The target was the GST N-terminal domain of glutathione S-transferase 1 from Zea mays.

Target sequence: APMKLYGAVMSWNLTRCATALEEAGSDYEIVPINFATAEHKSPEHLVRNPFGQVPALQDGDLYLFESRAICKYAARKNKPEL

Starting minibinder sequence: SPPSDDEIVESLIRFHKFLMEMKRREGRAPNEELSKADMLRFMDLFIAKEGPLVAVLMAEYRRLLQ

Here is the predicted structure of the unmutated complex.
């Protein structure tokens, strides 16, 4: 199943994470989080990011938050061990 | 020297799992919004469990909750 990248449309942090996933050739989809309805504080989102912030990444059963960490994860996931 | 990229990623993965486990132990739903005080308390417990490298990594996030 594709990874899910949760975030606000037009956010620089979301764009930066998506760029890292694209450059890594990852299979992912963007799931918009609507700040106007406070979706970032929704019960569903607080599981993904306990700080109630965006972005958040889901990779199967793994959850990761903080945009810099997400970019690092994206870069390392597709690097083969040599 | 600063923590490596791998150390940062792994610590945040473990922190997320730790928070879910602490909610479970305290009878809270996994989706319950933690108060600032509870989040700080759980961060301190995580740091105590994981040691000084994690303390350095978590210091930045702890400050953001202040």
């Amino acid at each position: 199943a594709p990874m899910k990248l949760y975030g606000a449309v037009m956010s620089w942090n979301l764009t930066r994470c998506a760029t890292a996933l694209e450059e890594a050739g990852s299979d992912y989809e963007i799931v918009p989080i609507n700040f106007a309805t406070a979706e970032h504080k929704s019960p569903e989102h607080l599981v993904r990011n306990p700080f109630g912030q965006v972005p958040a990444l889901q990779d199967g059963d793994l959850y990761l938050f903080e945009s810099r960490a997400i970019c690092k994860y994206a870069a390392r996931k597709n690097k083969p061990e040599l | 020297s600063p923590p490596s990229d791998d150390e940062i990623v792994e610590s945040l993965i473990r922190f997320h799992k730790f928070l879910m486990e602490m909610k479970r132990r305290e009878g809270r739903a996994p989706n319950e919004e933690l108060s600032k005080a509870d989040m700080l308390r759980f961060m301190d417990l995580f740091i105590a469990k994981e040691g000084p490298l994690v303390a350095v990594l978590m210091a930045e996030y702890r400050r953001l909750l202040q």

All structures and outcomes here are computed predictions, untested by experiment.

Step 1 made P30W in the starting binder, the first parent, and was predicted to compromise binding. The proline sat in a loop and only grazed the target's V47. With tryptophan there, the binder could not be placed with confidence. The loop may have needed proline's rigidity or lacked room for so large a ring.

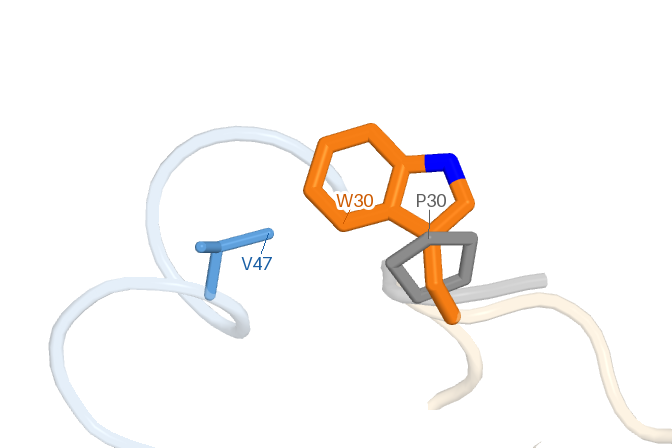
P30W is shown beside target V47, with the old side chain gray, the new one orange and the target blue. These views use one predicted model apiece and draw its polar contacts as dashes; the text counts only contacts that most of the models share.

Step 2, I13Y, gave a weaker binder than the parent by the model's reckoning. In helix 1, I13 had rested against the target's L62, while the tyrosine variant had no reliable pose. A compact aliphatic side chain probably suited that leucine better than a long ring with a polar tip.

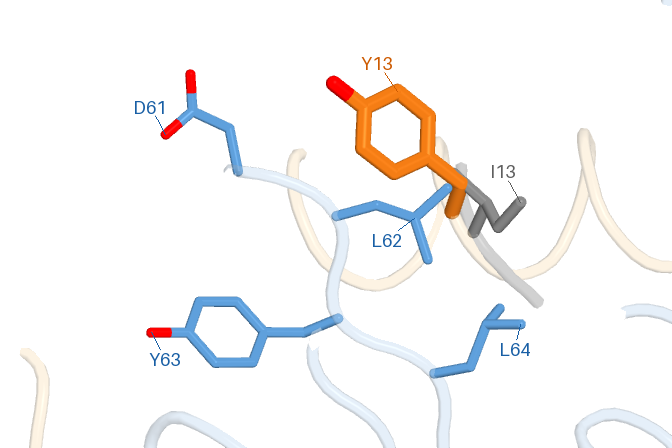
I13Y is shown with target D61, L62, Y63 and L64.

In step 3, E33A was predicted to hinder binding. This loop glutamate had formed a salt bridge with target K41 and lain against target L46. Alanine has neither the charge nor the reach for that role, and the variant's placement was uncertain.

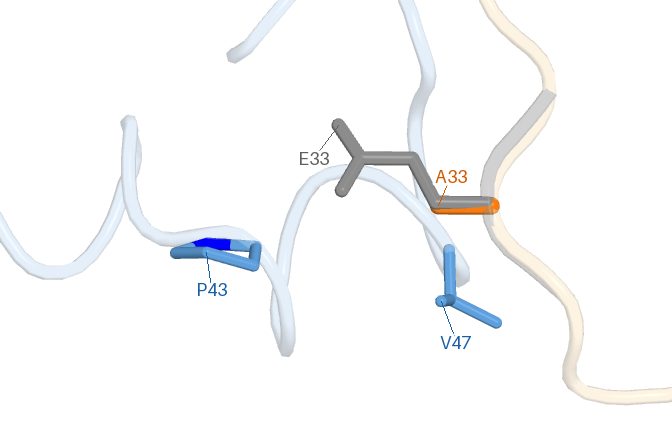
E33A is shown near target P43 and V47, with the old binder laid onto the new pose.

Step 4, E32F+E33I, was computed to be a probably neutral change. The isoleucine gave up the salt bridge but packed against target K41, L46 and F51, while F32 stayed as peripheral as the glutamate it replaced. Set beside E33A, this suggested that packing could stand in for charge at position 33, although E33I was not tested alone. The parent was kept.

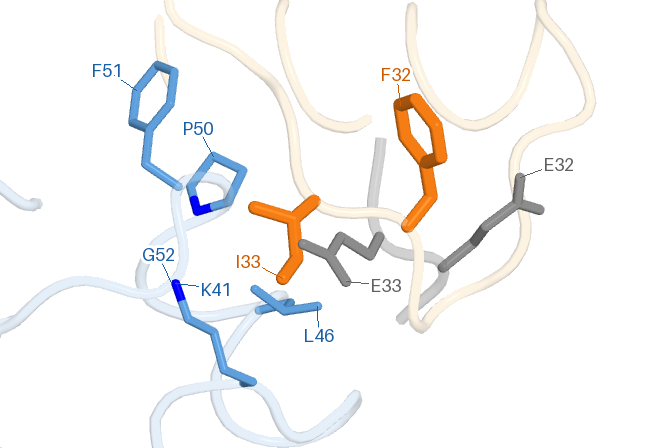
E32F+E33I is shown with target K41, L46, P50, F51 and G52.

Step 5, D6W, looked like a wash in the prediction and was not kept. Early in helix 1, a salt bridge to target R76 gave way to tryptophan packing against target Y73 and R76. One kind of contact may simply have paid for the other.

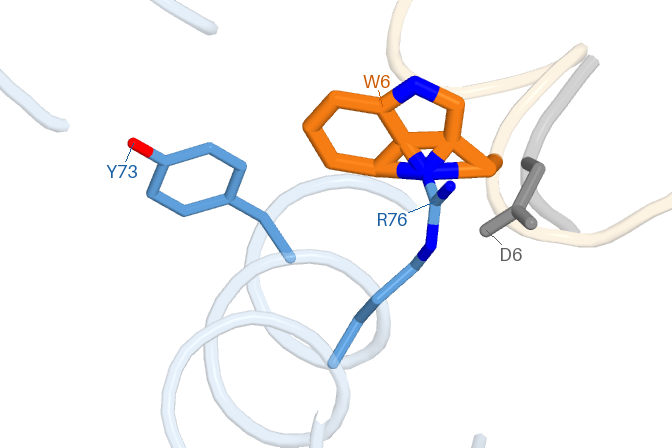
D6W is shown with target Y73 and R76.

Step 6 made L12W, which was predicted to improve binding greatly. The leucine in helix 1 had packed only against target F65, whereas tryptophan reached target E66 and A69 as well. Nearby, the binder's I8 gained contact with target A69 and K72, though its E60 lost a salt bridge to target R68. A broad aromatic face probably covered this patch more fully than leucine could. The variant became the parent.

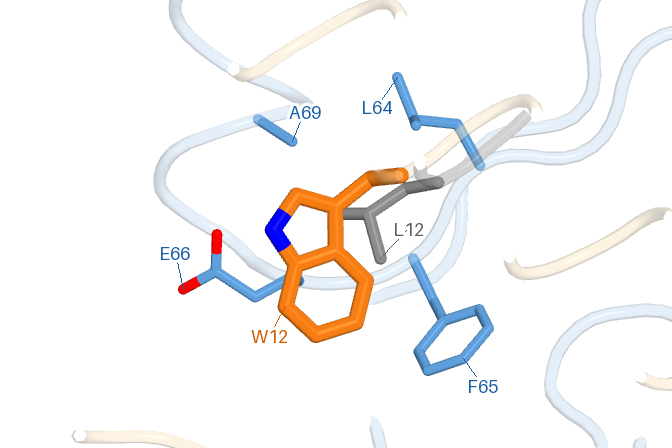
L12W is shown with target L64, F65, E66 and A69.

Step 7, W12F+N31G, gave a stronger binder still by the model's reckoning, and both substitutions were carried forward. Phenylalanine held on to target E66 and A69 but not F65. In the loop, glycine only brushed target P43, against which the asparagine had packed, while the binder's M20 and M39 gained contact with target P50. A smaller ring or a freer loop may have let the binder settle better, but their effects could not be separated.

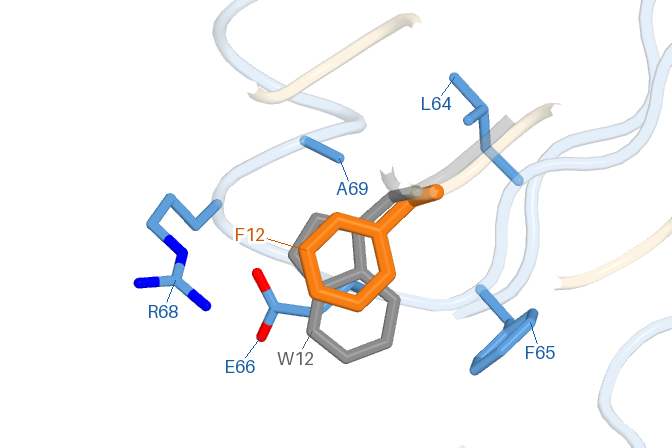
W12F is shown with target L64, F65, E66, R68 and A69.

In step 8, M39A was predicted to be neutral for binding, and the parent stood. Shortening this helix 2 side chain preserved its contact with target F51 and removed the one with target P50. The binder's L19 picked up target F51 and F65, perhaps offsetting the loss of P50 contacts from its H16 and M20.

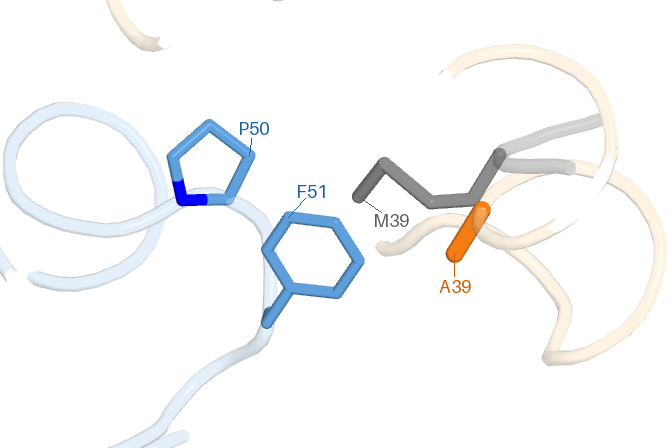
M39A is shown with target P50 and F51.

Step 9, M39G, came out as probably a slightly better binder in the model and became the parent. Glycine gave up the methionine's packing and scarcely met target F51. As with alanine, the binder's L19 gained target F51 and F65, and this time its F12 also reached F65. The methionine seemed dispensable, but the contacts did not clearly explain glycine's small edge.

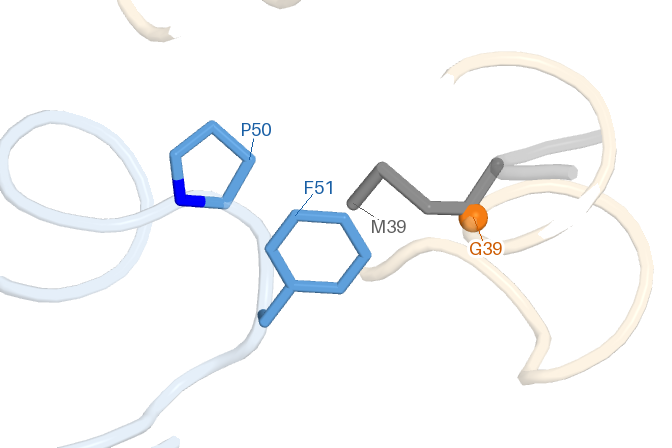
M39G is shown with target P50 and F51.

Step 10, F12L+D38E, looked like a large setback in the prediction and was dropped. Leucine only skimmed target F65, E66 and A69, which the ring had covered, and the binder's I8 lost target R68 and A69. Position 38 in helix 2 made no lasting contact with either side chain. Losing the ring was the likelier cause, in keeping with step 6, though D38E could not be cleared.

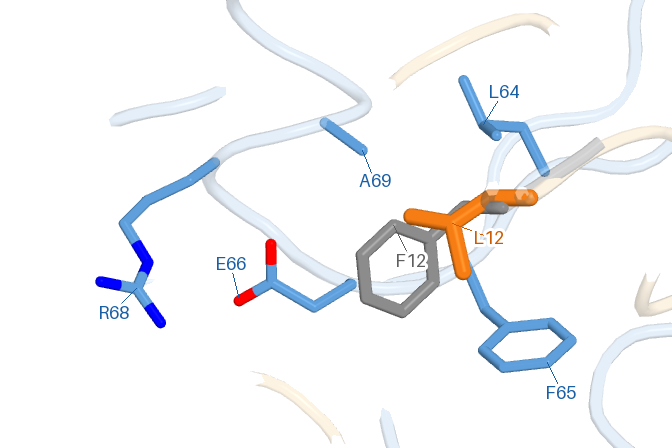
F12L is shown with target L64, F65, E66, R68 and A69.

Step 11 made Y61F, which was expected to leave binding about where it was. Removing the hydroxyl from this helix 3 residue cost a hydrogen bond to target N49, while the ring stayed against target F51, F65 and E66. The bond apparently added little, as is common where water can compete. Tyrosine was retained.

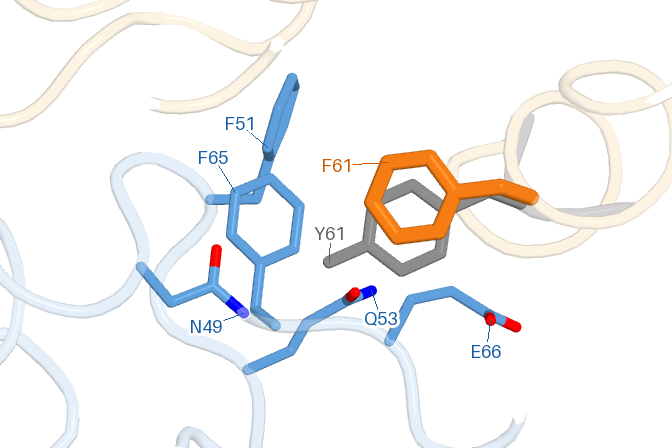
Y61F is shown with target N49, F51, Q53, F65 and E66.

Step 12, D6E, gave about as good a binder as the parent by the model's reckoning and was not adopted. The longer glutamate kept the charge but lost the salt bridge to target R76. Together with D6W, this suggested that the bridge was expendable, perhaps because the binder's E10 also paired with that arginine.

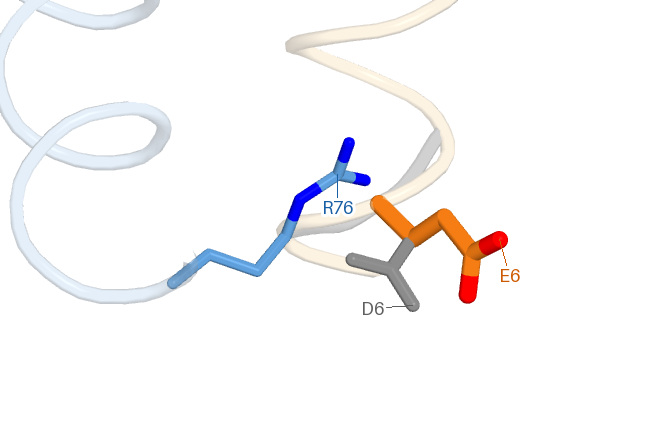
D6E is shown with target R76.

In step 13, I8W made no clear difference to predicted binding, so the parent stayed. The isoleucine in helix 1 had lain against target R68, A69 and K72, and tryptophan kept only R68 and K72. Their long side chains offer nonpolar surface, but extra bulk against them seemed to buy nothing.

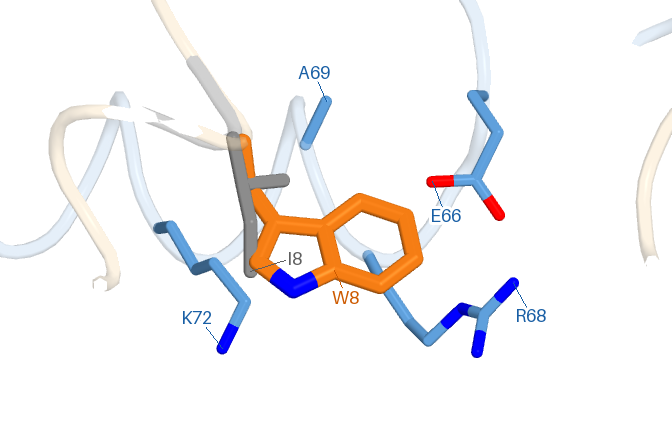
I8W is shown with target E66, R68, A69 and K72.

Step 14, I8V+S35T, was modelled as a probably neutral change and was set aside. Valine met the same target residues as isoleucine, and neither serine nor threonine at loop position 35 engaged the target steadily. Position 8 appeared to accept hydrophobic side chains of quite different sizes.

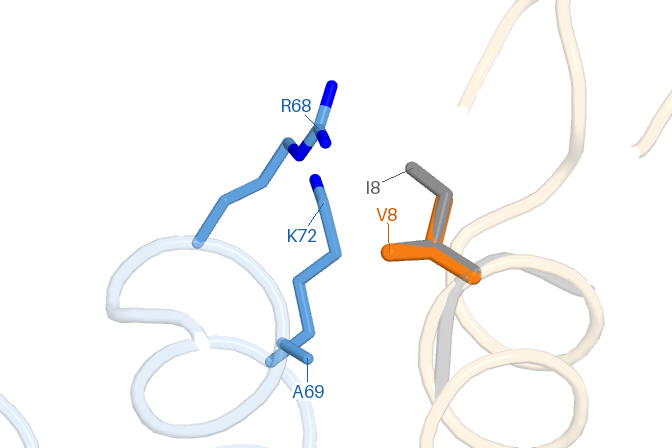
I8V is shown with target R68, A69 and K72.

Step 15, Y61V, looked like an even trade in the prediction and was not carried forward. Valine kept target F51 but lost target N49, F65 and E66, and the salt bridge from the binder's E60 to target R68 also disappeared. The contacts did not explain why so much could go at no evident cost.

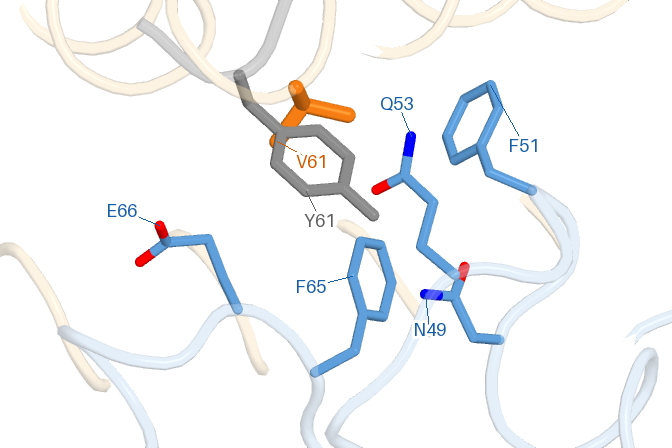
Y61V is shown with target N49, F51, Q53, F65 and E66.

Step 16 made L64Q, which was predicted to improve binding slightly. Near the end of helix 3, leucine had hardly reached target Q53, whereas glutamine formed a hydrogen bond with target E66. An amide probably suited this polar edge better than an underused hydrophobic group. The variant became the parent.

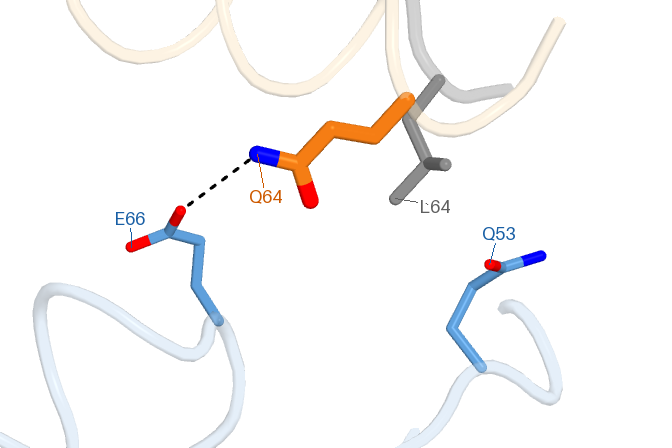
L64Q is shown with target Q53 and E66.

Step 17, H16Y, bound about as well as the parent by the model's reckoning and was not kept. Tyrosine reproduced this helix 1 histidine's hydrogen bond to the backbone of target V47 and its packing against target Y63 and F65, and it added target P50. Elsewhere, the binder's Q64 lost its bond to target E66, and its E60 came close to that same negative charge. These shifts may have cancelled out.

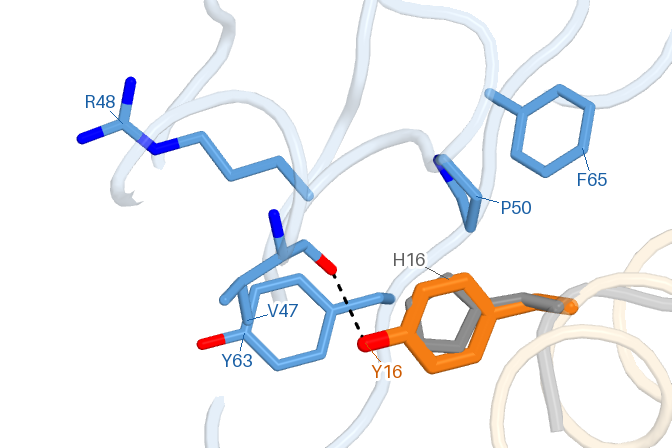
H16Y is shown with target V47, R48, P50, Y63 and F65.

The best design was the one from step 16. It differed from the start by L12F+N31G+M39G+L64Q and was predicted to bind far better, with a confidently modelled interface.

Final sequence: SPPSDDEIVESFIRFHKFLMEMKRREGRAPGEELSKADGLRFMDLFIAKEGPLVAVLMAEYRRQLQ

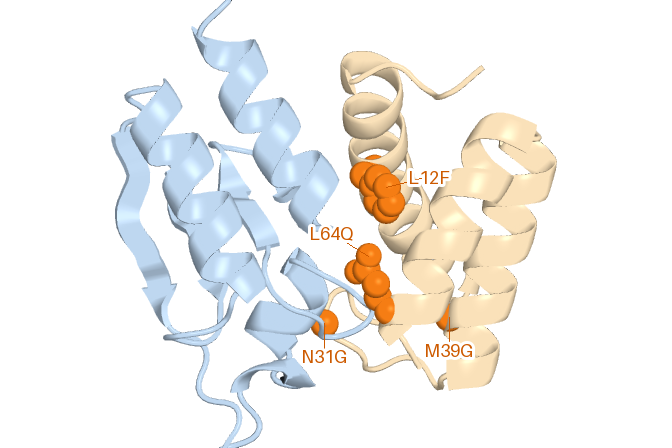
The whole final complex is shown with the target pale blue, the binder pale orange and the side chains that differ from the start as orange spheres.

Above all, the predictions favored an aromatic side chain at binder position 12, over target F65, E66 and A69. Tryptophan gave a large gain alone, and phenylalanine did better still when paired with G31. Along the same helix, they favored isoleucine at 13 against target L62, and accepted histidine or tyrosine at 16, both rings able to bond to the backbone of target V47. The binder's F15 and L19 covered target F51 and F65, and its D5 and E10 paired with target K72 and R76, but these positions were never varied.

Position 33 appeared to need enough side chain to reach target K41 and L46, whether charged or hydrophobic. Glycine at 39 and glutamine at 64, the latter facing target E66, each brought a slight predicted gain, while positions 6, 8 and 61 tolerated every replacement tried. The choices the predictions weighed against were leucine at 12, tyrosine at 13, tryptophan in place of the loop proline at 30, and alanine at 33.